# Designing a nanobody against a CheX-like domain

A phenylalanine on one of the target's helices is the landmark of this site. It belongs to a hydrophobic patch of leucine and methionine side chains, bordered by aspartates and glutamates. The target is a chemotaxis phosphatase CheX-like domain-containing protein from Sulfurimonas, and the sequence may represent just one domain of it.

Target sequence: MMIENIENAAKNFCIHQLGIECQKRKNYKNEKKFIASIDIIVNNGDKYRVFIAANKAFIQGIATLFLEEEKSDMETLQDMTLESANLIVGSAKVIAEESENPYEIGTPFFESIAPFDINYDTMVTLANDTKELIIAVKRLDA

Starting nanobody: QVQLVESGGGLVQAGGSLRLSCAASGSGIGDYLQGWYRQAPGKQRELVAAILRSGITKYADSVKGRFTLSRDNAKNTVYLQMNSLKPEDTAVYYCNVYRLERYWGQGTQVTVSS

Backbone model:
């Protein structure tokens, strides 16, 4: 399943890069998320849009990891949101290739800073303490 | 896998300049976060400069105005121009890229004499 590979990639990123264990949650907080998307094209021509929506605490954790900044400005946090989509979905692509389900990924796009209110087909929420990440997948009609 | 090779280090007098290069093997290093770190004897490795995928550059406070980071995506190379060097800039300088995981070069020594 596509979302399962992306979930696993995100959990691995949490553990190995952020040093935290991100666990699945049933619900997510109704707060502003930094939202990026990245498209996937499967070999059979099917298209999917993957949304990565993370609260400020999660994105700041990434910025702190890479830039050694405790407080980042908005432009930096937006760029880190794009990087998080790239890193997580790119890692998931490697997993898919090892399972003989290769696909291509596009360039990430910054959607918005808003509460998560996006139509999706499948979704998972990952969290640890104050950090929260939503992964959502929507099939795109041709 | 990404392999990184640093060059351009050496011995220079205070007030002098050096230009470090980091050549990467592999697909487009401009697609990933890249940076320069340094480690002085007996100190922790510290970030010197980073360039984001968007092209935004960040610098440690101790080097702002003196160091300039640039990237040549066609050559898969990142440059650190170091001007107005001080003895406290003496360190081994490492380039770094993040692509699924961090990759480090072998380091290049910079020694600034008074």
């Amino acid at each position: 399943m596509m979302i399962e590979n992306i979930e696993n990639a995100a959990k691995n990123f949490c553990i190995h890069q952020l040093g935290i264990e991100c666990q699945k949650r049933k619900n997510y907080k109704n707060e502003k998320k930094f939202i990026a998307s990245i498209d996937i094209i499967v070999n059979n021509g099917d298209k999917y849009r993957v949304f990565i929506a993370a609260n400020k605490a999660f994105i700041q954790g990434i910025a702190t990891l890479f830039l050694e900044e405790e407080k980042s400005d908005m432009e930096t946090l937006q760029d880190m949101t794009l990087e998080s989509a790239n890193l997580i979905v790119g890692s998931a692509k490697v997993i898919a290739e090892e399972s003989e389900n290769p696909y291509e990924i596009g360039t990430p796009f910054f959607e918005s800073i808003a509460p998560f209110d996006i139509n999706y087909d499948t979704m998972v929420t990952l969290a640890n303490d104050t950090k929260e990440l939503i992964i959502a997948v929507k099939r795109l009609d041709a | 896998q990404v392999q990184l090779v640093e060059s351009g280090g050496g011995l220079v007098q205070a007030g002098g300049s050096l230009r470090l290069s980091c050549a990467a093997s592999g697909s487009g290093i401009g697609d990933y976060l890249q940076g320069w770190y340094r480690q002085a004897p007996g100190k922790q490795r510290e970030l010197v400069a980073a360039i984001l995928r968007s092209g935004i550059t960040k610098y440690a406070d101790s080097v702002k105005g003196r160091f300039t980071l640039s990237r040549d995506n066609a050559k898969n190379t990142v440059y650190l121009q170091m001007n107005s060097l001080k003895p406290e800039d003496t360190a081994v300088y490492y380039c770094n890229v993040y692509r699924l995981e961090r990759y480090w070069g072998q380091g290049t020594q910079v020694t600034v004499s008074s």

Every structure and binding effect described here is inferred by computation, not observed in an experiment. Residues are numbered sequentially along each chain, without an antibody numbering scheme. Each variant is built on and compared with the template, the best design so far.

## The hydrophobic patch and its borders

We begin with three mutations in the nanobody: Leu52 to Glu, Ser54 to Gly and Tyr98 to Met. In CDR2, Leu52 lies against the target's Leu67, Asp79 and Met80, and Ser54 hydrogen bonds to that same aspartate. In CDR3, Tyr98 rests on the target's Gln17, Phe66 and Leu87. The variant scores far below the template and cannot be reliably placed on the target. A negative charge between hydrophobic side chains and an aspartate is a plausible cause, though the three effects cannot be separated.

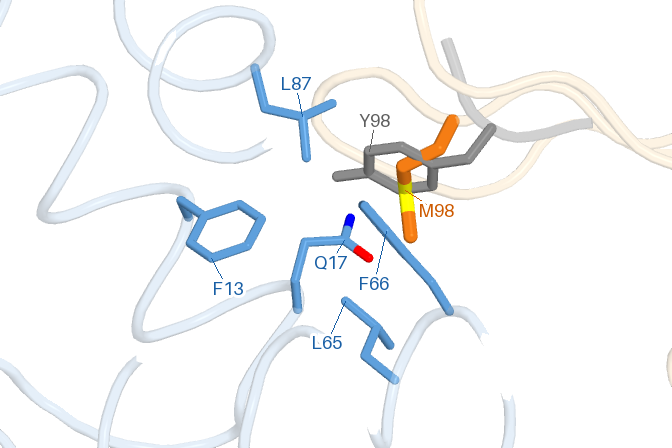
Tyr98 to Met near the target's Gln17, Phe66 and Leu87, with the old side chain in gray, the new one in orange and target residues in blue. The close-ups each come from a single predicted structure, whose polar contacts are dashed; a bond that most other predictions lack is treated as absent in the text.

The next variant pairs Arg53 to Gln in CDR2 with Leu100 to Ser in CDR3. Arg53 lies on the target's Leu82 and forms a salt bridge with its Glu83, while Leu100 touches the target's Ser91 and Val94. The pair is predicted to be neutral. Gln53 still meets Leu82, hydrogen bonds to the target's Asn86, and bonds through its backbone to Asp79 and Glu83. Ser100 makes a backbone hydrogen bond to Ser91. These polar contacts may offset the lost salt bridge.

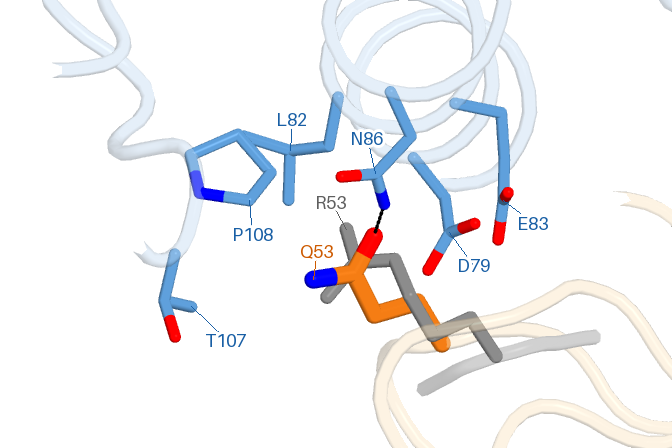
Arg53 to Gln beside the target's Asp79, Leu82, Glu83 and Asn86.

Now consider Tyr32 to Lys, Ala50 to Tyr and Glu101 to Asn, one in each CDR. The original residues only graze the target: Tyr32 at Glu83 and Asn86, Ala50 at Leu67, and Glu101 at Gln17. The modelled interaction gets weaker, and no dependable bound structure emerges. A tyrosine may be too large for the space around position 50, but the other mutations could also contribute.

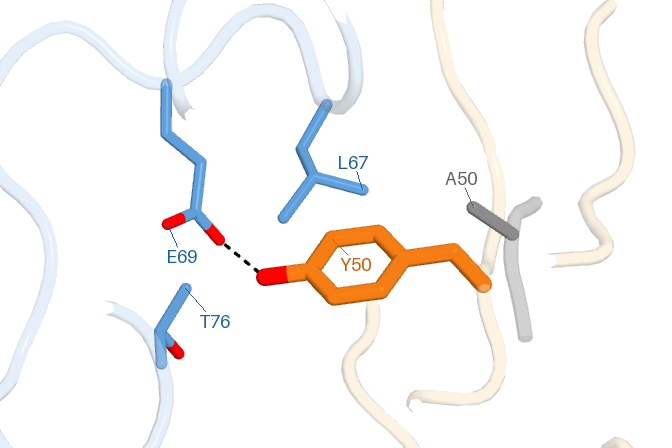
Ala50 to Tyr near the target's Leu67, Glu69 and Thr76.

## CDR2 along the acidic helix

Arg53 to Ile, made alone, replaces the side chain that lies on the target's Leu82 and pairs with its Glu83. This mutation is predicted to be beneficial, and Ile53 enters the template. The isoleucine packs against both residues and makes backbone hydrogen bonds to the target's Asp79 and Glu83. The nanobody's Asp31 also gains a backbone bond to the target's Asn86. A compact hydrophobic group against Leu82 seems to be worth more than an exposed salt bridge, whose charges water can already satisfy.

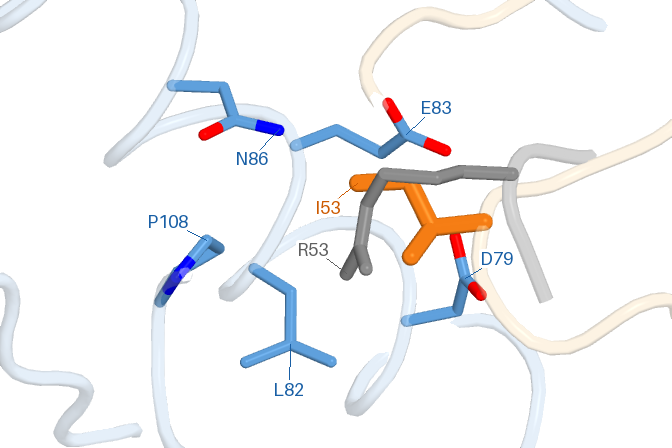
Arg53 to Ile with the target's Asp79, Leu82, Glu83 and Asn86.

Further along CDR2, Ile56 to Arg changes a residue that leans on the target's Glu75. The variant scores level with the template and is set aside. Arg56 hydrogen bonds to the backbone of Glu75 and to the target's Thr76, and forms a salt bridge with its Asp79. However, the nanobody's Ile53 and Ser54 lose their backbone bonds to Asp79, so gains and losses may cancel.

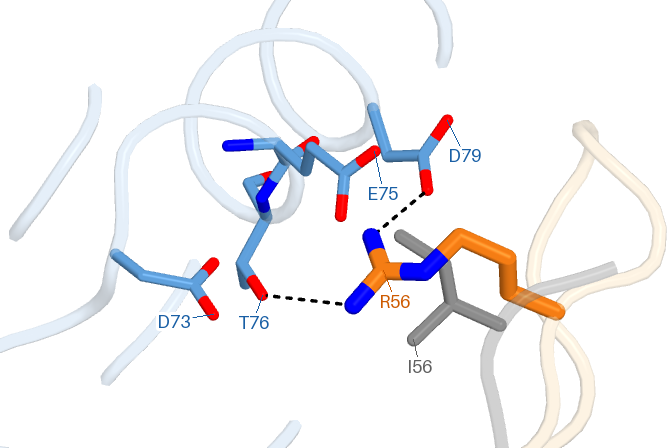
Ile56 to Arg among the target's Asp73, Glu75, Thr76 and Asp79.

Ile53 to Leu moves the branch of the side chain that covers the target's Leu82 and Glu83. Predicted binding is essentially unchanged, and Ile53 stays. Leucine keeps the packing and the backbone bond to Glu83, though not the one to the target's Asp79. Size and hydrophobicity appear to matter more here than exact shape.

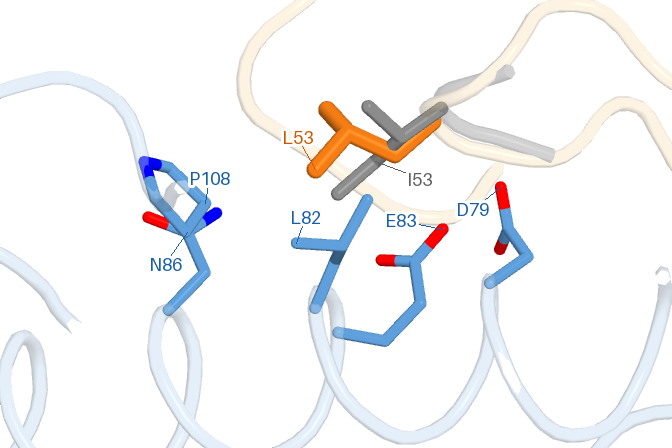
Ile53 to Leu beside the target's Asp79, Leu82 and Glu83.

## CDR1 and the center of the site

Tyr32 to His alters a CDR1 residue that only brushes the target's Glu83. The mutation is predicted to be neutral. His32 settles against the target's Asn86, a peripheral contact that probably adds little.

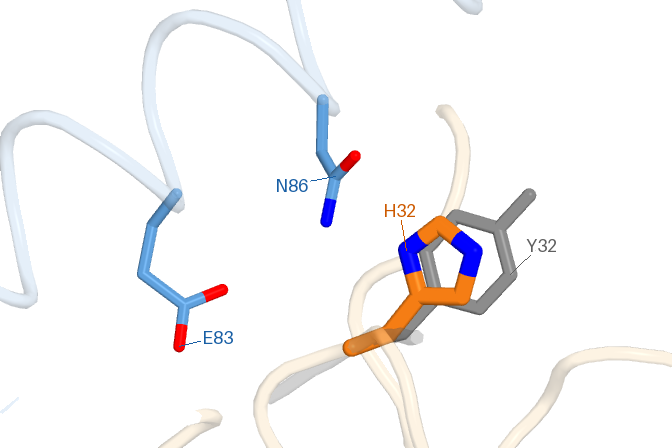
Tyr32 to His near the target's Glu83 and Asn86.

Another variant combines Leu52 to Phe, Ile56 to Val and Tyr98 to Phe. Leu52 sits on the target's Leu67, Asp79 and Met80, and Ile56 on its Glu75. Tyr98 covers the target's Phe66 and Leu87 and hydrogen bonds to its Gln17. Together, the mutations are predicted to be strongly deleterious, leaving no trustworthy model of the complex. A rigid ring may not fit where Leu52 sits, and Phe98 lacks the hydroxyl for bonding to Gln17, but neither explanation is tested alone.

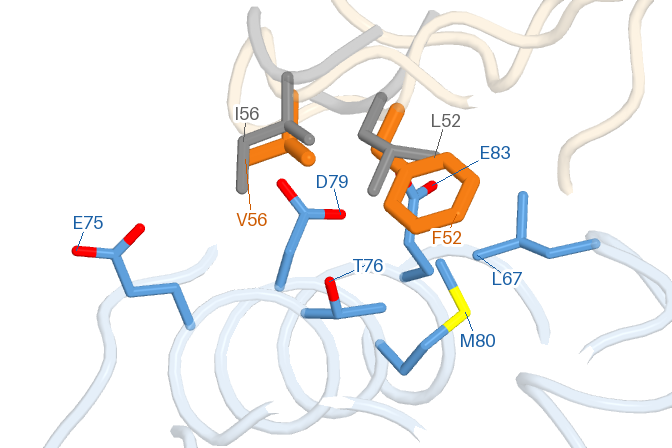
Leu52 to Phe and Ile56 to Val, laid onto the earlier design's pose, with the target's Leu67, Glu75, Asp79 and Met80.

In CDR1, Leu33 to Asn replaces a side chain that touches the target's Phe66 and Glu83. This variant is predicted to bind more weakly. Asn33 still reaches Phe66 but no longer packs against Glu83. The two side chains are similar in size, so the likely cost is that of placing a polar amide on a hydrophobic surface.

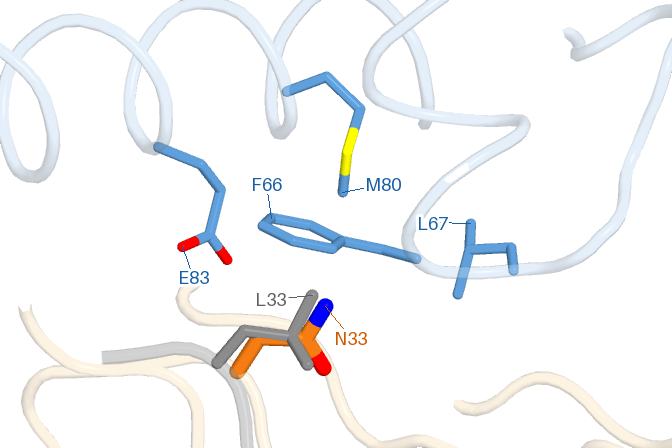
Leu33 to Asn facing the target's Phe66, Leu67, Met80 and Glu83.

Asp31 to Tyr changes a CDR1 residue whose backbone hydrogen bonds to the target's Asn86. The modelled interaction holds steady, and the template keeps Asp31. Tyr31 makes the same bond, which suggests that the main chain does the work at this position.

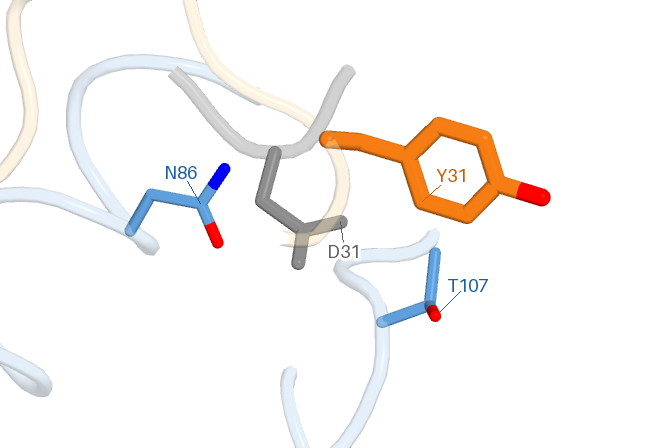
Asp31 to Tyr near the target's Asn86 and Thr107.

## CDR2 and CDR3 around Leu82 and Leu87 of the target

Next come Ser54 to Arg, Tyr98 to Val and Arg99 to Glu. Ser54 hydrogen bonds to the target's Asp79, Tyr98 contacts its Gln17, Phe66 and Leu87, and Arg99 makes only glancing contact with Leu87. The variant scores above the template, and all three mutations are carried forward.

Arg54 lies along the target's Leu82, forms a salt bridge with Asp79 and hydrogen bonds to the target's Gln78. Val98 gives up Gln17 and nestles among the target's Phe66, Glu83 and Leu87, while Glu99 stays marginal. The nanobody's Leu33 now reaches the target's Met80, although Ile53 loses its backbone bonds. Charge pairing and a closer central fit may both help, but no single mutation can be credited.

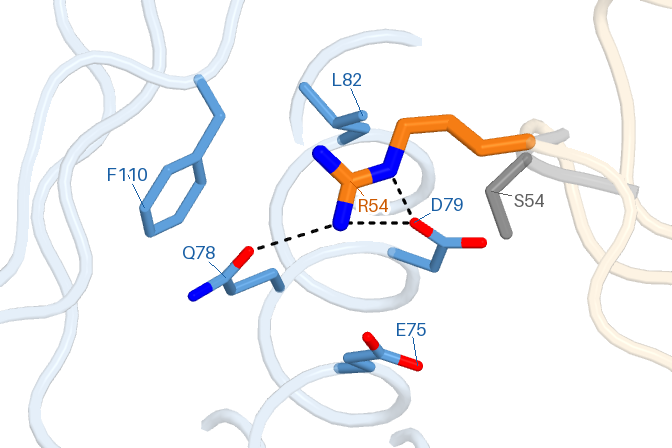
Ser54 to Arg with the target's Gln78, Asp79 and Leu82.

Ile53 to Leu returns, this time with Val98 to Thr. Ile53 rests on the target's Leu82 and Glu83, and Val98 on its Phe66, Glu83 and Leu87. The pair is predicted to be deleterious. Leu53 packs against Leu82 and the target's Pro108, while Thr98 retains Phe66 and Leu87 but loses Glu83. Since Leu53 is neutral in the earlier template, suspicion falls on the threonine, which puts a hydroxyl where valine has a methyl group.

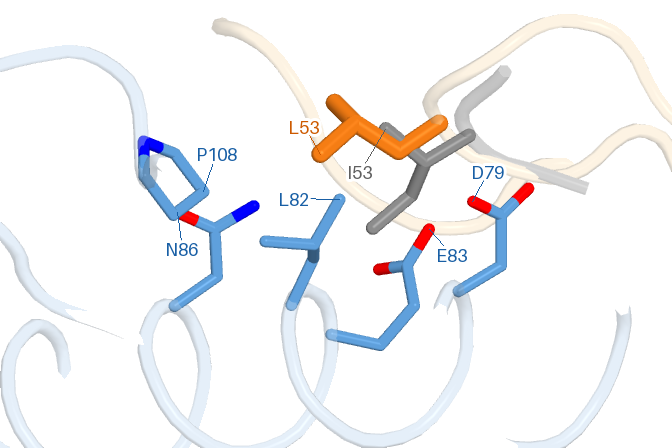
Ile53 to Leu near the target's Leu82, Glu83 and Pro108.

Ile53 to Tyr puts an aromatic ring in place of the side chain lying on the target's Leu82 and Glu83. The result scores below the template. Tyr53 keeps both contacts, extends to the target's Pro108 and makes a backbone bond to Glu83. These contacts do not explain the decline, though the position may prefer a smaller group.

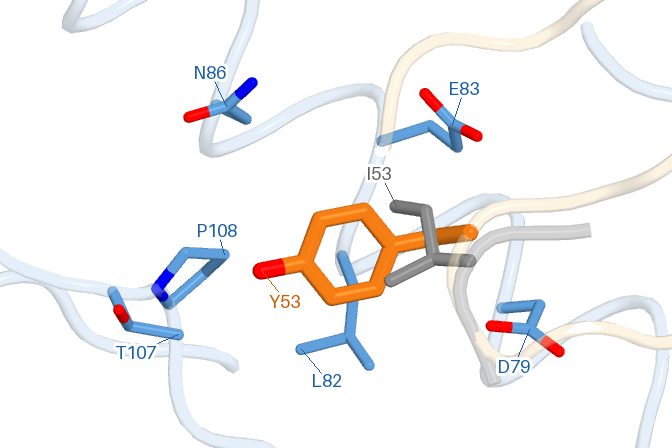
Ile53 to Tyr beside the target's Leu82, Glu83 and Pro108.

## The flanks and the hydrophobic center

Leu100 to Ser is now made alone, at a CDR3 position that currently lies over the target's Gly90. The variant is predicted to bind more tightly and becomes the template. Ser100 touches the same glycine, so the contacts offer no clear explanation. A small residue may sit more easily against this helix, an advantage that Gln53 or the different template could have masked earlier.

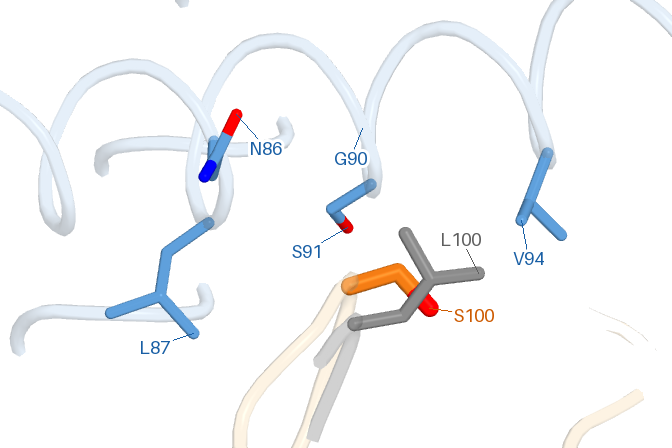
Leu100 to Ser near the target's Leu87, Gly90, Ser91 and Val94.

Ile56 to Arg reappears alongside Arg102 to Gln in CDR3. Ile56 touches the target's Glu75, and Arg102 its Phe66. The modelled interaction gets stronger, and both mutations join the template. Arg56 forms salt bridges with the target's Asp73 and Glu75 and hydrogen bonds to its Thr76, while Gln102 stays on Phe66. Earlier, Arg56 alone pairs with the target's Asp79 and is neutral. With the nanobody's Arg54 now engaging that aspartate, the two arginines may divide the acidic surface between them, though the gain could also come from Gln102.

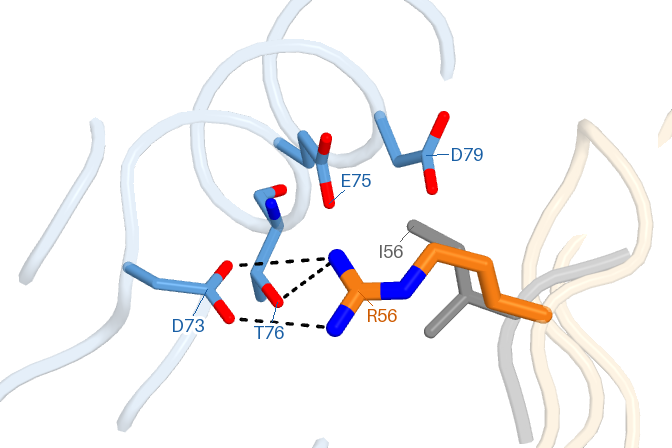
Ile56 to Arg facing the target's Asp73, Glu75, Thr76 and Asp79.

Take now Arg54 to Ser, Ser100 to Pro and Glu101 to Arg. Arg54 engages the target's Gln78, Asp79 and Leu82, Ser100 sits on its Gly90, and Glu101 skims its Gln17 and Leu87. This variant is predicted to bind much more weakly. Ser54 keeps only a hydrogen bond to Asp79, and Arg101 finds no stable partner. Pro100 spreads over Leu87, Gly90 and the target's Ser91 and Val94. Those added contacts apparently cannot make up for the loss of Arg54, and proline may also strain the loop.

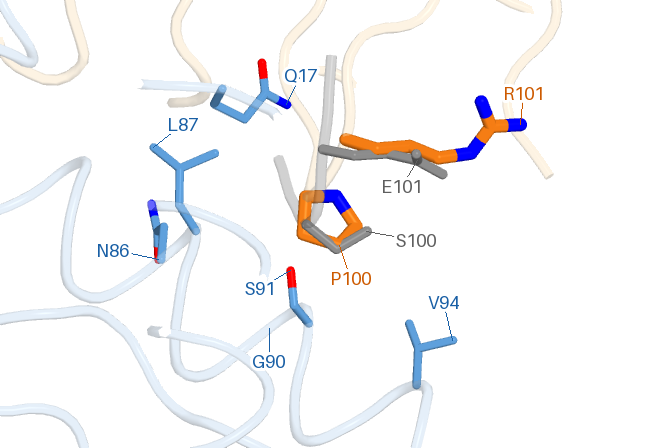
Ser100 to Pro and Glu101 to Arg near the target's Gln17, Leu87, Gly90 and Val94.

Leu33 to Ala, Val98 to Asn and Glu101 to Met are made together. Leu33 spans the target's Phe66, Leu67, Met80 and Glu83, Val98 meets its Phe66, Glu83 and Leu87, and Glu101 hardly reaches the target. The modelled interaction gets far weaker. Ala33 loses Leu67 and Met80. Asn98 hydrogen bonds to Glu83 but leaves Phe66, which Met101 now touches. The likely cause is poorer coverage of the hydrophobic patch, consistent with the Asn33 and Thr98 variants.

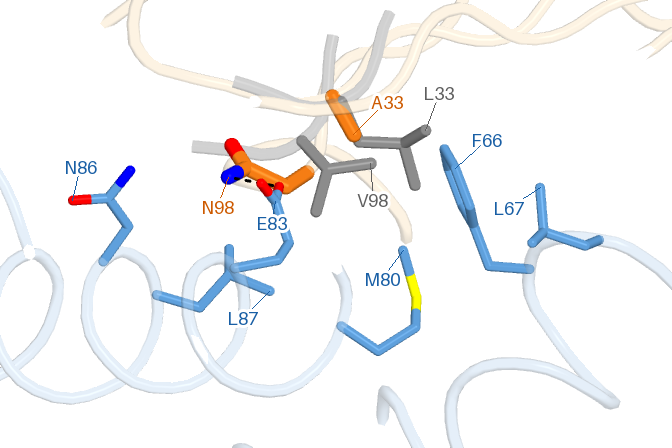
Val98 to Asn and Leu33 to Ala with the target's Phe66, Leu67, Met80, Glu83 and Leu87.

## What this target wants from a binder

The best design carries Ile53, Arg54, Arg56, Val98, Glu99, Ser100 and Gln102. It scores far above the starting nanobody, and its interface is modelled with confidence.

Final nanobody: QVQLVESGGGLVQAGGSLRLSCAASGSGIGDYLQGWYRQAPGKQRELVAAILIRGRTKYADSVKGRFTLSRDNAKNTVYLQMNSLKPEDTAVYYCNVVESEQYWGQGTQVTVSS

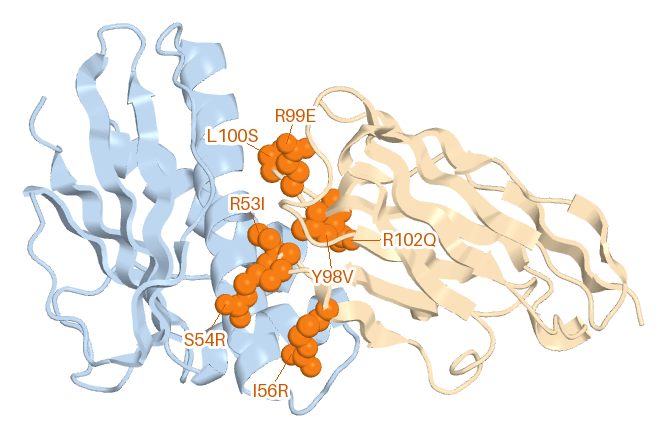
The final complex, with the target in pale blue, the nanobody in pale orange and side chains that differ from the start as orange spheres.

At the center, the predictions favor aliphatic side chains. The nanobody's Leu33, Leu52 and Val98 cover the target's Phe66, Leu67, Met80 and Leu87, while Ile53 lies on its Leu82. The framework contributes too, with Tyr37 hydrogen bonding to the backbone of the target's Phe66 and Leu47 resting on its Leu67 and Glu68.

Along the acidic border, the predictions favor positive side chains with separate partners. The nanobody's Arg54 pairs with the target's Asp79, Arg56 with its Asp73 and Glu75, and Lys58 with its Glu69. Both arginines are adopted in combination with other mutations, so their individual value is uncertain. Over the target's Gly90, a small serine is preferred to leucine at position 100, while positions 31 and 32 tolerate the single mutations tried.

The predictions argue against a polar residue at position 33 and a tyrosine at position 53. With less certainty, because the mutations come in groups, they also argue against polar residues at 98, charge or extra bulk at 52, a large ring at 50 and proline at 100.